The target is an HMG box domain-containing protein from Mucorales.

Target sequence: MTNTAITNTTDTAKNNDEIQRPMNSFMVFRSEKRDEIASRCPGASYCDISKVIAKWWKELPEEEKEPYRERARIAKIEHANMYK

Starting minibinder sequence: SSDEEEEDRIIRKRKAEMRRAVANYGLDYEREIERLERLLKRAKRLRSSRLMNKAFELFLDLYFEIMEKAKKRKREEEAAEAQ

A model of the two together, with the target as the first chain:
């Protein structure tokens, strides 16, 4: 998702943007926890790992989500600056 | 199988939550939701576990993005009402 904050109010479907997009807070959380969950659930499918991570995120206290929201906020700003 | 029933239940529940949030807070995600619905249908029809894994991951990404935006809009509305 390139430059979404810069494209203003036209949330046009840039559906060809399969290149890197900035991670939202959940995606940041998933990238950090994937290896841990995979090691604790050997043989688990990718879909099963995704379910575990989603449940963990939902159950995470809001205070503990805040660092991931901040990292996502920074990533979005850095992504926008890179593609000016 | 019971795994497929569980996934269908998750998708159905989360999809209803996303559509409610979009409607309640005027979010602009209708095209993204429709695109994901088509991808999920295609993955199921083709019985492709690779495509289903990808579609499910993208679905969760969008779900949590929408839920975060709805939470932010809710806080903004509550702050405006408290004045």
């Amino acid at each position: 998702m390139t430059n979404t904050a810069i494209t203003n109010t036209t949330d046009t479907a840039k559906n060809n943007d399969e290149i890197q997009r900035p991670m939202n807070s959940f995606m940041v959380f998933r990238s950090e926890k994937r290896d841990e969950i995979a090691s604790r659930c050997p043989g688990a499918s990718y879909c099963d790992i995704s379910k575990v991570i989603a449940k963990w995120w939902k159950e995470l206290p809001e205070e503990e989500k805040e660092p991931y929201r901040e990292r996502a906020r920074i990533a979005k700003i850095e992504h926008a600056n890179m593609y000016k | 199988s019971s795994d497929e029933e569980e996934e269908d239940r998750i998708i159905r529940k989360r999809k209803a939550e996303m559509r409610r949030a979009v409607a309640n807070y005027g979010l602009d995600y209708e095209r993204e939701i429709e695109r994901l619905e088509r991808l999920l249908k295609r993955a199921k029809r083709l019985r492709s576990s690779r495509l289903m894994n990808k579609a499910f991951e993208l679905f969760l990404d969008l779900y949590f993005e929408i839920m975060e935006k709805a939470k932010k809009r809710k806080r903004e509305e509550e702050a405006a009402e408290a004045q």

All structures and outcomes here are computed predictions, untested by experiment.

Assume Glu57Gln, Asp61Tyr and Arg75Ile are introduced into the starting binder, the first parent. Glu57 and Asp61 both form salt bridges with target Arg30, Glu57 also contacts target Arg34 and Tyr46, and Arg75 has no regular partner. Is binding predicted to drop?

Yes, sharply, and no reliable bound structure emerges. Removing both acids facing target Arg30 is a likely cause.

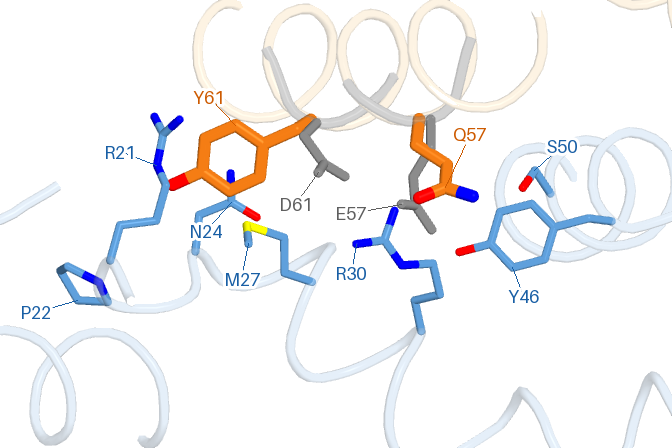
Glu57Gln and Asp61Tyr on the parent's pose near target Met27, Arg30 and Tyr46, with old side chains gray, new ones orange and target residues blue. Throughout, dashed lines are the polar contacts of just the one model drawn; some don't hold up in repeat predictions, and the text doesn't count them.

Binder Asp3 grazes target Lys51, and Ile10 packs against it. Should we worry that Asp3Glu with Ile10Asp might wreck binding?

No, predicted binding improves, and this variant becomes the parent. Neither new residue holds a contact, but binder Glu32 pairs with target Arg21, while binder Arg14 and Phe64 leave target Lys58. Less repulsion between Arg14 and that lysine may help.

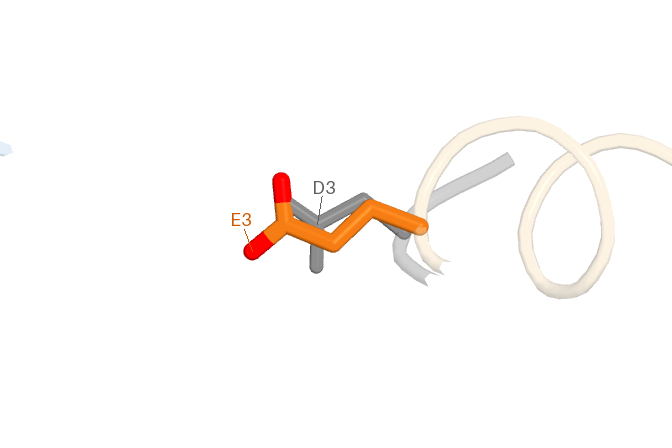
Asp3Glu, with no target residue close enough to draw.

Binder Glu3 has no lasting contact, whereas Asp61 hydrogen-bonds to target Asn24 through the backbone, packs against Met27 and pairs with Arg30. Would Glu3Asp with Asp61Asn bind any differently from the parent?

Yes, far more weakly in the prediction, with no dependable pose. The starting design tolerates Asp3, so suspicion falls on Asn61, which keeps aspartate's shape but lacks its charge.

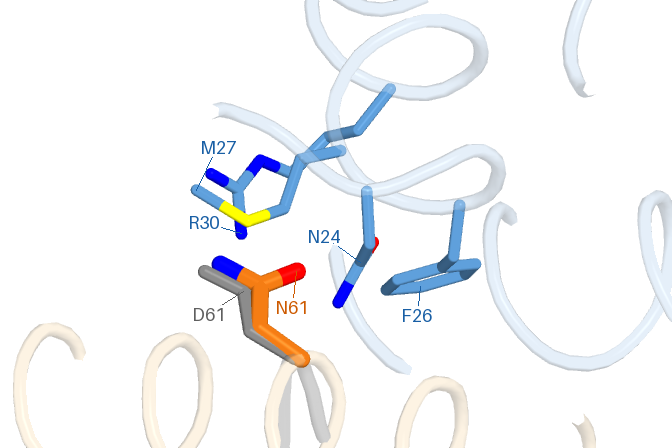
Asp61Asn on the parent's pose, near target Asn24, Met27 and Arg30.

Assume Glu3Asp, Glu6Asp and Lys69Glu are made, all at binder positions without stable target contacts. Is binding predicted to drop?

No, it is predicted to rise, and all three carry forward. Asp3 merely brushes target Lys51, so contacts explain little. A more negative binder may suit this basic target surface.

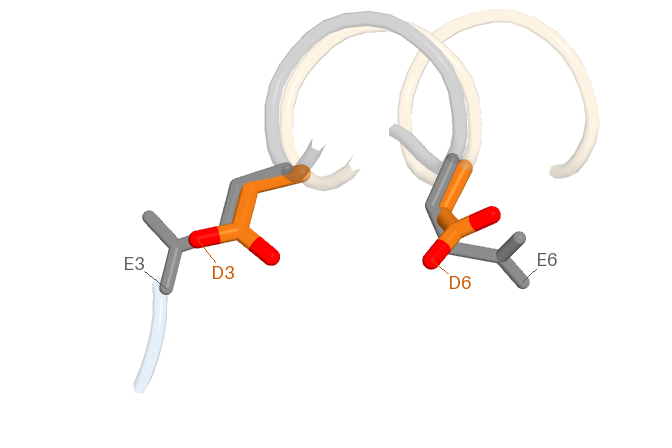
Glu3Asp and Glu6Asp, with no target residue within drawing range.

Binder Glu7 rests against target Lys51, and Glu68 forms a salt bridge with target Arg69. Is there reason to fear that Glu7Gln with Glu68Lys spoils binding?

Yes, predicted binding is much worse, with no trustworthy placement. Lys68 would put a positive charge opposite the target's arginine, though Gln7 may contribute too.

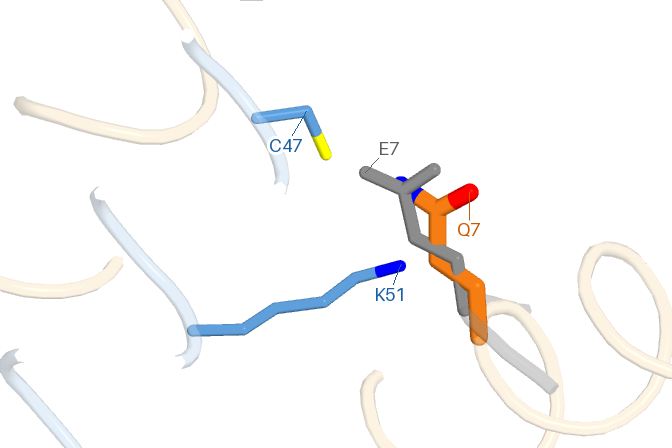
Glu7Gln on the parent's pose, beside target Cys47 and Lys51.

Binder Phe56 lies against target Cys47, Ser50 and Lys51, and Asp61 engages target Asn24, Met27 and Arg30. Would Phe56Gln with Asp61Glu change binding?

Yes, it is predicted to weaken. Glu61 keeps aspartate's contacts, but Gln56 only skims target Cys47 and Lys51, and binder Glu7 loses its packing. The missing aromatic ring is the likelier cause.

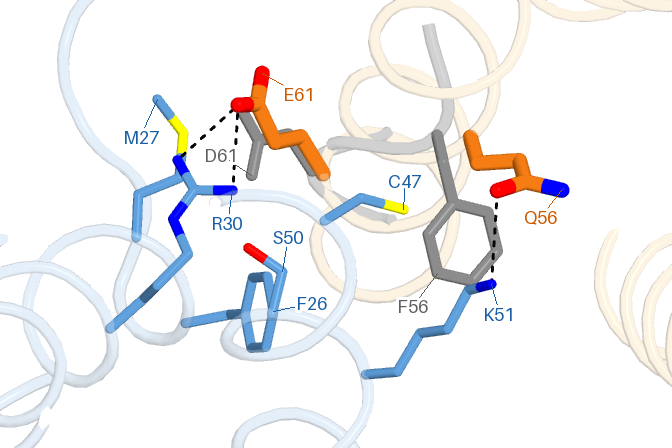
Phe56Gln and Asp61Glu among target Met27, Arg30, Cys47 and Lys51.

Assume Phe64Val and Glu65Asp are introduced. Phe64 nestles against target Phe26, Ala54 and Trp57, and Glu65 pairs with target Arg21. Does predicted binding fall?

Yes, steeply, leaving no convincing complex. Both side chains get shorter, so valine probably underfills the hydrophobic patch, and aspartate may not reach the arginine.

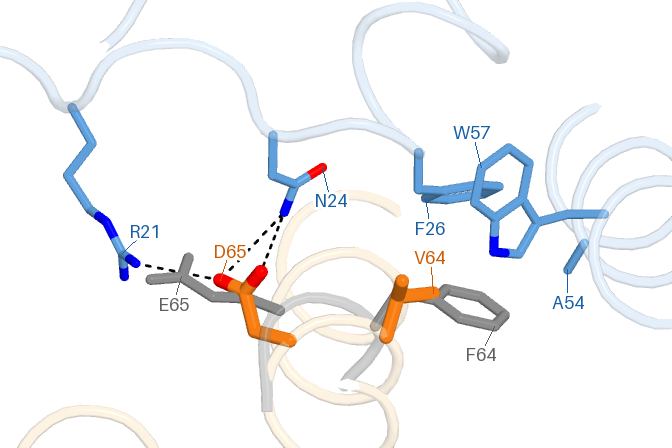
Phe64Val and Glu65Asp near target Arg21, Phe26 and Trp57.

Binder Leu60 touches target Phe26, Ser50 and Ala54, Phe64 shares that patch, and Glu68 pairs with target Arg69. Should Leu60Phe, Phe64Tyr and Glu68Pro worry us?

Yes, binding is predicted to worsen greatly. The binder shifts, Phe60 loses target Ser50, Tyr64 loses Ala54, and the salt bridges from binder positions 68 and 71 disappear. Extra bulk may fit poorly, and proline probably distorts the third helix.

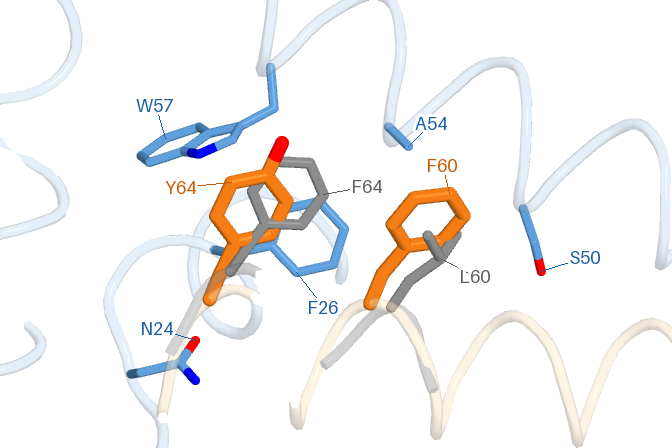
Leu60Phe and Phe64Tyr beside target Phe26, Ala54 and Trp57.

Binder Glu32 now lacks a consistent partner, while Leu60 sits on target Phe26, Ser50 and Ala54. Would Glu32Arg with Leu60Pro bind differently from the parent?

Yes, much more weakly by prediction, without a credible pose. Proline lacks the backbone hydrogen a helix needs, so it plausibly disrupts both the helix and leucine's packing.

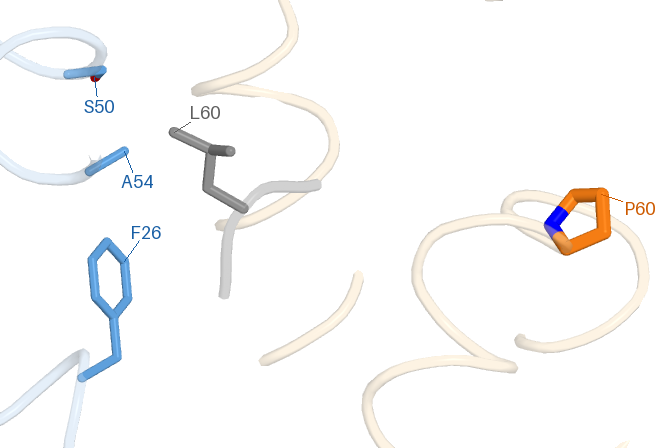
Leu60Pro on the parent's pose, facing target Phe26, Ser50 and Ala54.

Assume Asp61Phe and Glu68Trp replace the acids paired with target Arg30 and Arg69, respectively. Is binding expected to drop?

Yes, heavily, and the binder's placement becomes uncertain. Large rings apparently cannot make up for two salt bridges.

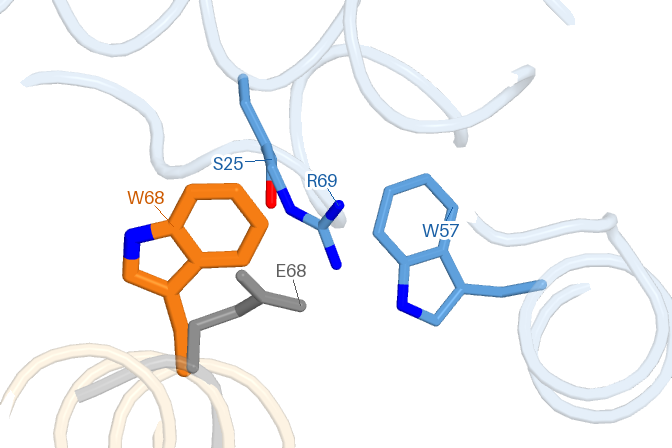
Glu68Trp on the parent's pose, near target Ser25, Trp57 and Arg69.

Binder Glu7 leans on target Lys51, and Phe64 on target Phe26, Ala54 and Trp57. Might Glu7Asp with Phe64Val damage binding?

Yes, predicted binding falls a long way, with no reliable pose. Valine at 64 now accompanies a large loss in two different pairings, which suggests the ring matters.

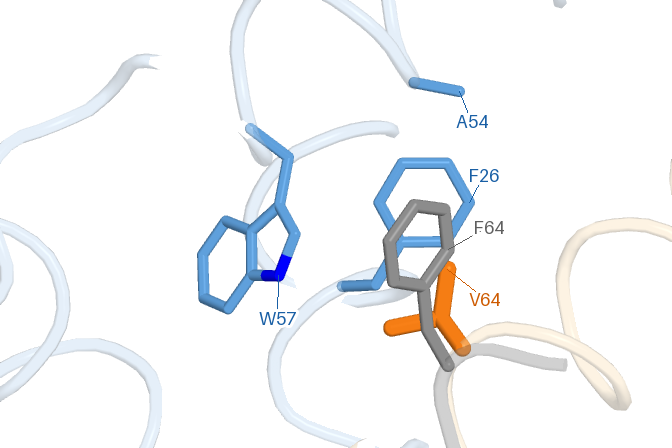
Phe64Val opposite target Phe26, Ala54 and Trp57.

Binder Asn53 touches target Tyr46 and hydrogen-bonds to the Cys47 backbone, Glu57 pairs with target Arg30 and Arg34, and Glu65 with target Arg21. Would Asn53His, Glu57Leu and Glu65Ala alter binding?

Yes, it is predicted to be far weaker, and no clear arrangement emerges. Leaving the target's arginines without these acids probably costs heavily, though the substitutions cannot be separated.

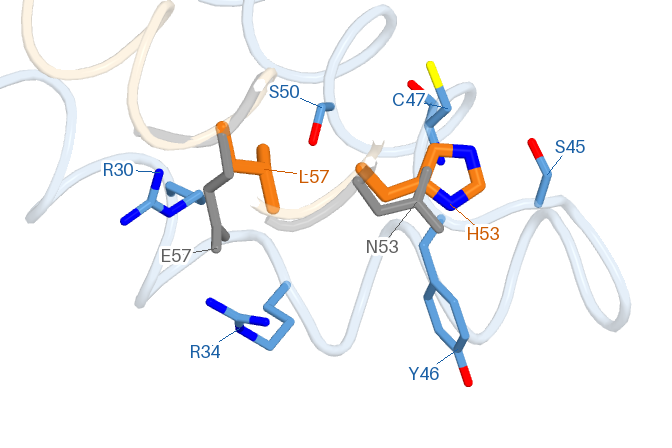
Asn53His and Glu57Leu on the parent's pose, near target Arg30, Arg34 and Tyr46.

Assume Glu32Leu and Glu68Asp are made, where Glu32 has no regular contact and Glu68 pairs with target Arg69. Is binding predicted to decline?

Yes, greatly. The pose moves, Leu32 meets target Ile6, and Asp68 keeps its salt bridge while hydrogen-bonding to target Ser25. These contacts do not explain the loss.

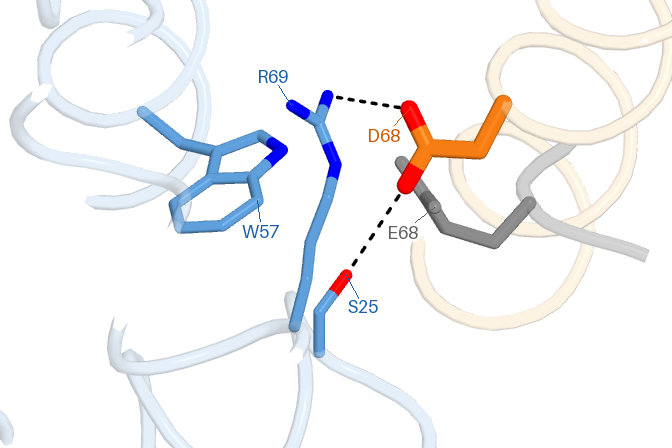
Glu68Asp with target Ser25, Trp57 and Arg69.

Binder Glu57 pairs with target Arg30 and Arg34, Phe64 covers the patch at target Trp57, and Glu65 pairs with target Arg21. Are Glu57Lys, Phe64Glu and Glu65His cause for concern?

Yes, modelled binding is far worse, with no dependable complex. Lysine would face like charges, and glutamate would bring a charge onto a hydrophobic surface.

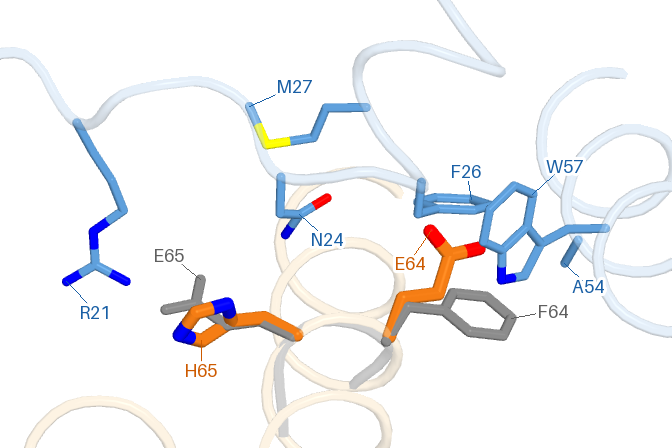
Phe64Glu and Glu65His on the parent's pose, near target Arg21, Phe26 and Trp57.

In the binder's first helix, Glu7 touches target Lys51, Asp10 has no lasting contact, and Arg14 grazes target Ala54. Would Glu7Met, Asp10Ile and Arg14Trp bind differently from the parent?

Yes, more strongly in the prediction, making this the new parent. In a shifted pose, Met7 packs against target Cys47, Ile10 against Lys51, and Trp14 against Ala54 and Lys58. Binder Asp6 and Glu17 gain salt bridges to target Lys51 and Lys58, respectively. Added nonpolar packing and charge pairing probably work together.

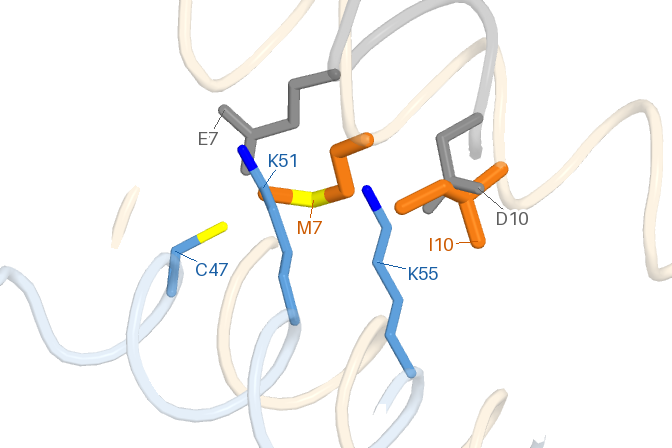
Glu7Met and Asp10Ile beside target Cys47, Lys51 and Lys55.

Assume Met7Glu, Leu58Ala and Asp61Asn are introduced. Met7 touches target Cys47, Leu58 has no regular partner, and Asp61 pairs with target Arg30. Is binding predicted to drop?

Yes, sharply, with no convincing pose. Glu7 is tolerated in earlier parents, so neutralizing position 61 is again the main suspect.

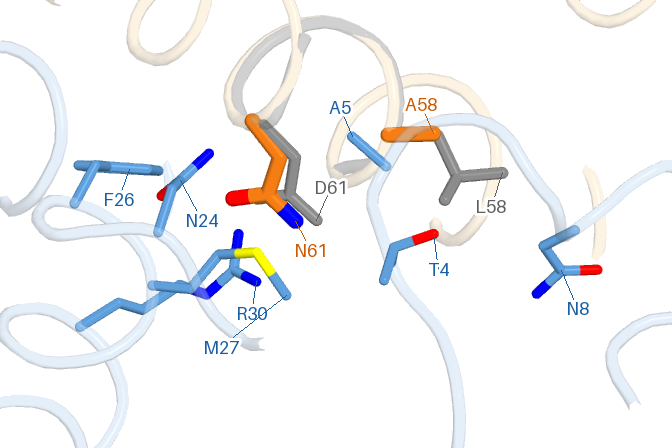
Leu58Ala and Asp61Asn on the parent's pose, near target Asn24, Met27 and Arg30.

Binder Trp14 lies against target Ala54 and Lys58, while binder Leu58 has no stable contact. Should we worry about Trp14Arg with Leu58Lys?

No, binding is predicted to improve, and both carry forward. The binder's new Lys58 packs against target Glu18 and forms a salt bridge with it. That may outweigh placing Arg14 against the like-charged target Lys58, which also loses its bonds to binder Glu17 and Tyr63.

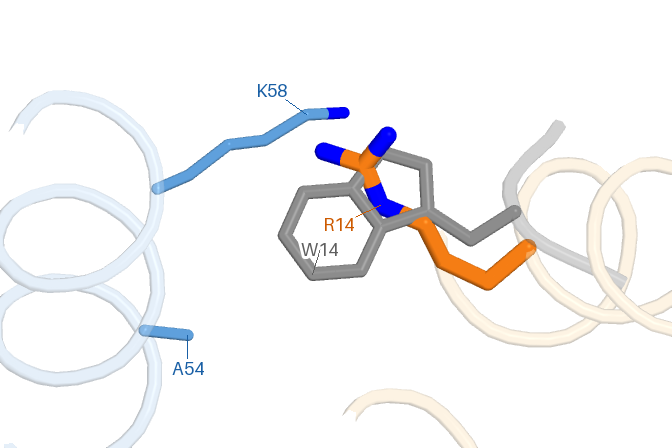
Trp14Arg near target Ala54 and Lys58.

Binder Asp3 contacts target Ser45 and Cys47, Asn53 touches target Tyr46, and Leu60 sits on target Phe26, Ser50 and Ala54. Would Asp3Leu, Asn53Arg and Leu60Trp change binding?

Yes, it is predicted to be much weaker. Arg53 and Trp60 keep the same partners, but Leu3 only brushes target Ser45. Binder Asp6 loses its salt bridge to target Lys51, and Glu65 its hydrogen bond to target Asn24. Tryptophan may be too bulky here, though it is not tested alone.

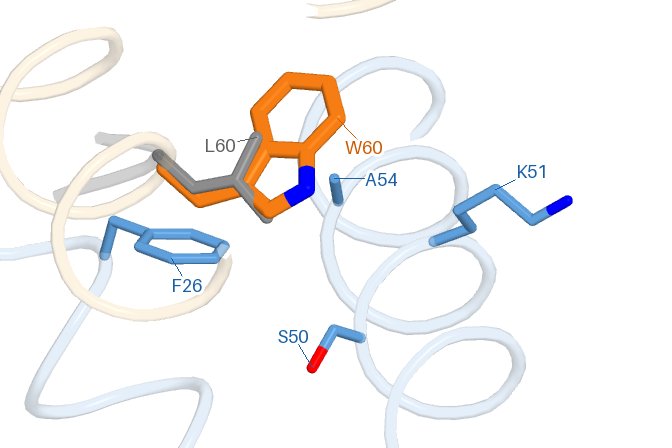
Leu60Trp among target Phe26, Ser50, Lys51 and Ala54.

The best design overall is the variant made by Trp14Arg and Leu58Lys, which has a confidently modelled interface and far better predicted binding than the start. Its net substitutions are Glu6Asp, Glu7Met, Leu58Lys and Lys69Glu.

Final sequence: SSDEEDMDRIIRKRKAEMRRAVANYGLDYEREIERLERLLKRAKRLRSSRLMNKAFEKFLDLYFEIMEEAKKRKREEEAAEAQ

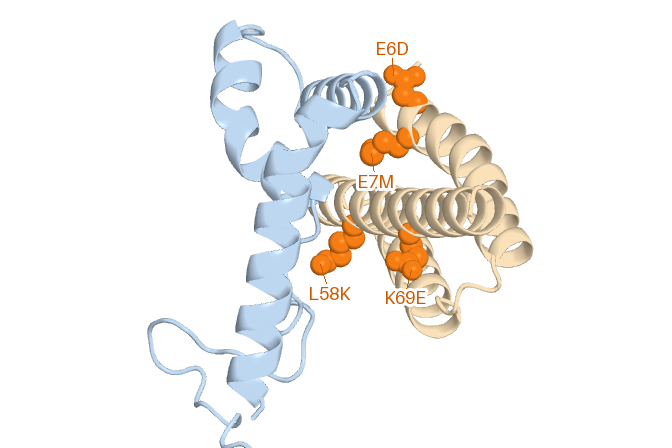
The final complex, with the target pale blue, the binder pale orange and side chains that differ from the start as orange spheres.

Because every variant combines substitutions, preferences at single positions remain inferences. The predictions favor a hydrophobic center on the binder's third helix: Phe56 against target Ser50 and Lys51, and Leu60 and Phe64 on the patch formed by target Phe26, Ala54 and Trp57. Around it they favor acids, with Glu57 facing target Arg34 and Tyr46, Asp61 facing Arg30, Glu65 near Asn24, and Glu68 facing Arg69.

At the edges, positive side chains suit the target's acids, as binder Lys54 and Lys58 meet target Glu18, and binder Lys71 and Arg75 meet target Glu62. The first helix adds Asp6 and nonpolar Met7 and Ile10 around target Cys47 and Lys51. The predictions argue against neutralizing or reversing the central acids, shrinking Phe56 or Phe64, enlarging Leu60, and putting proline in the third helix.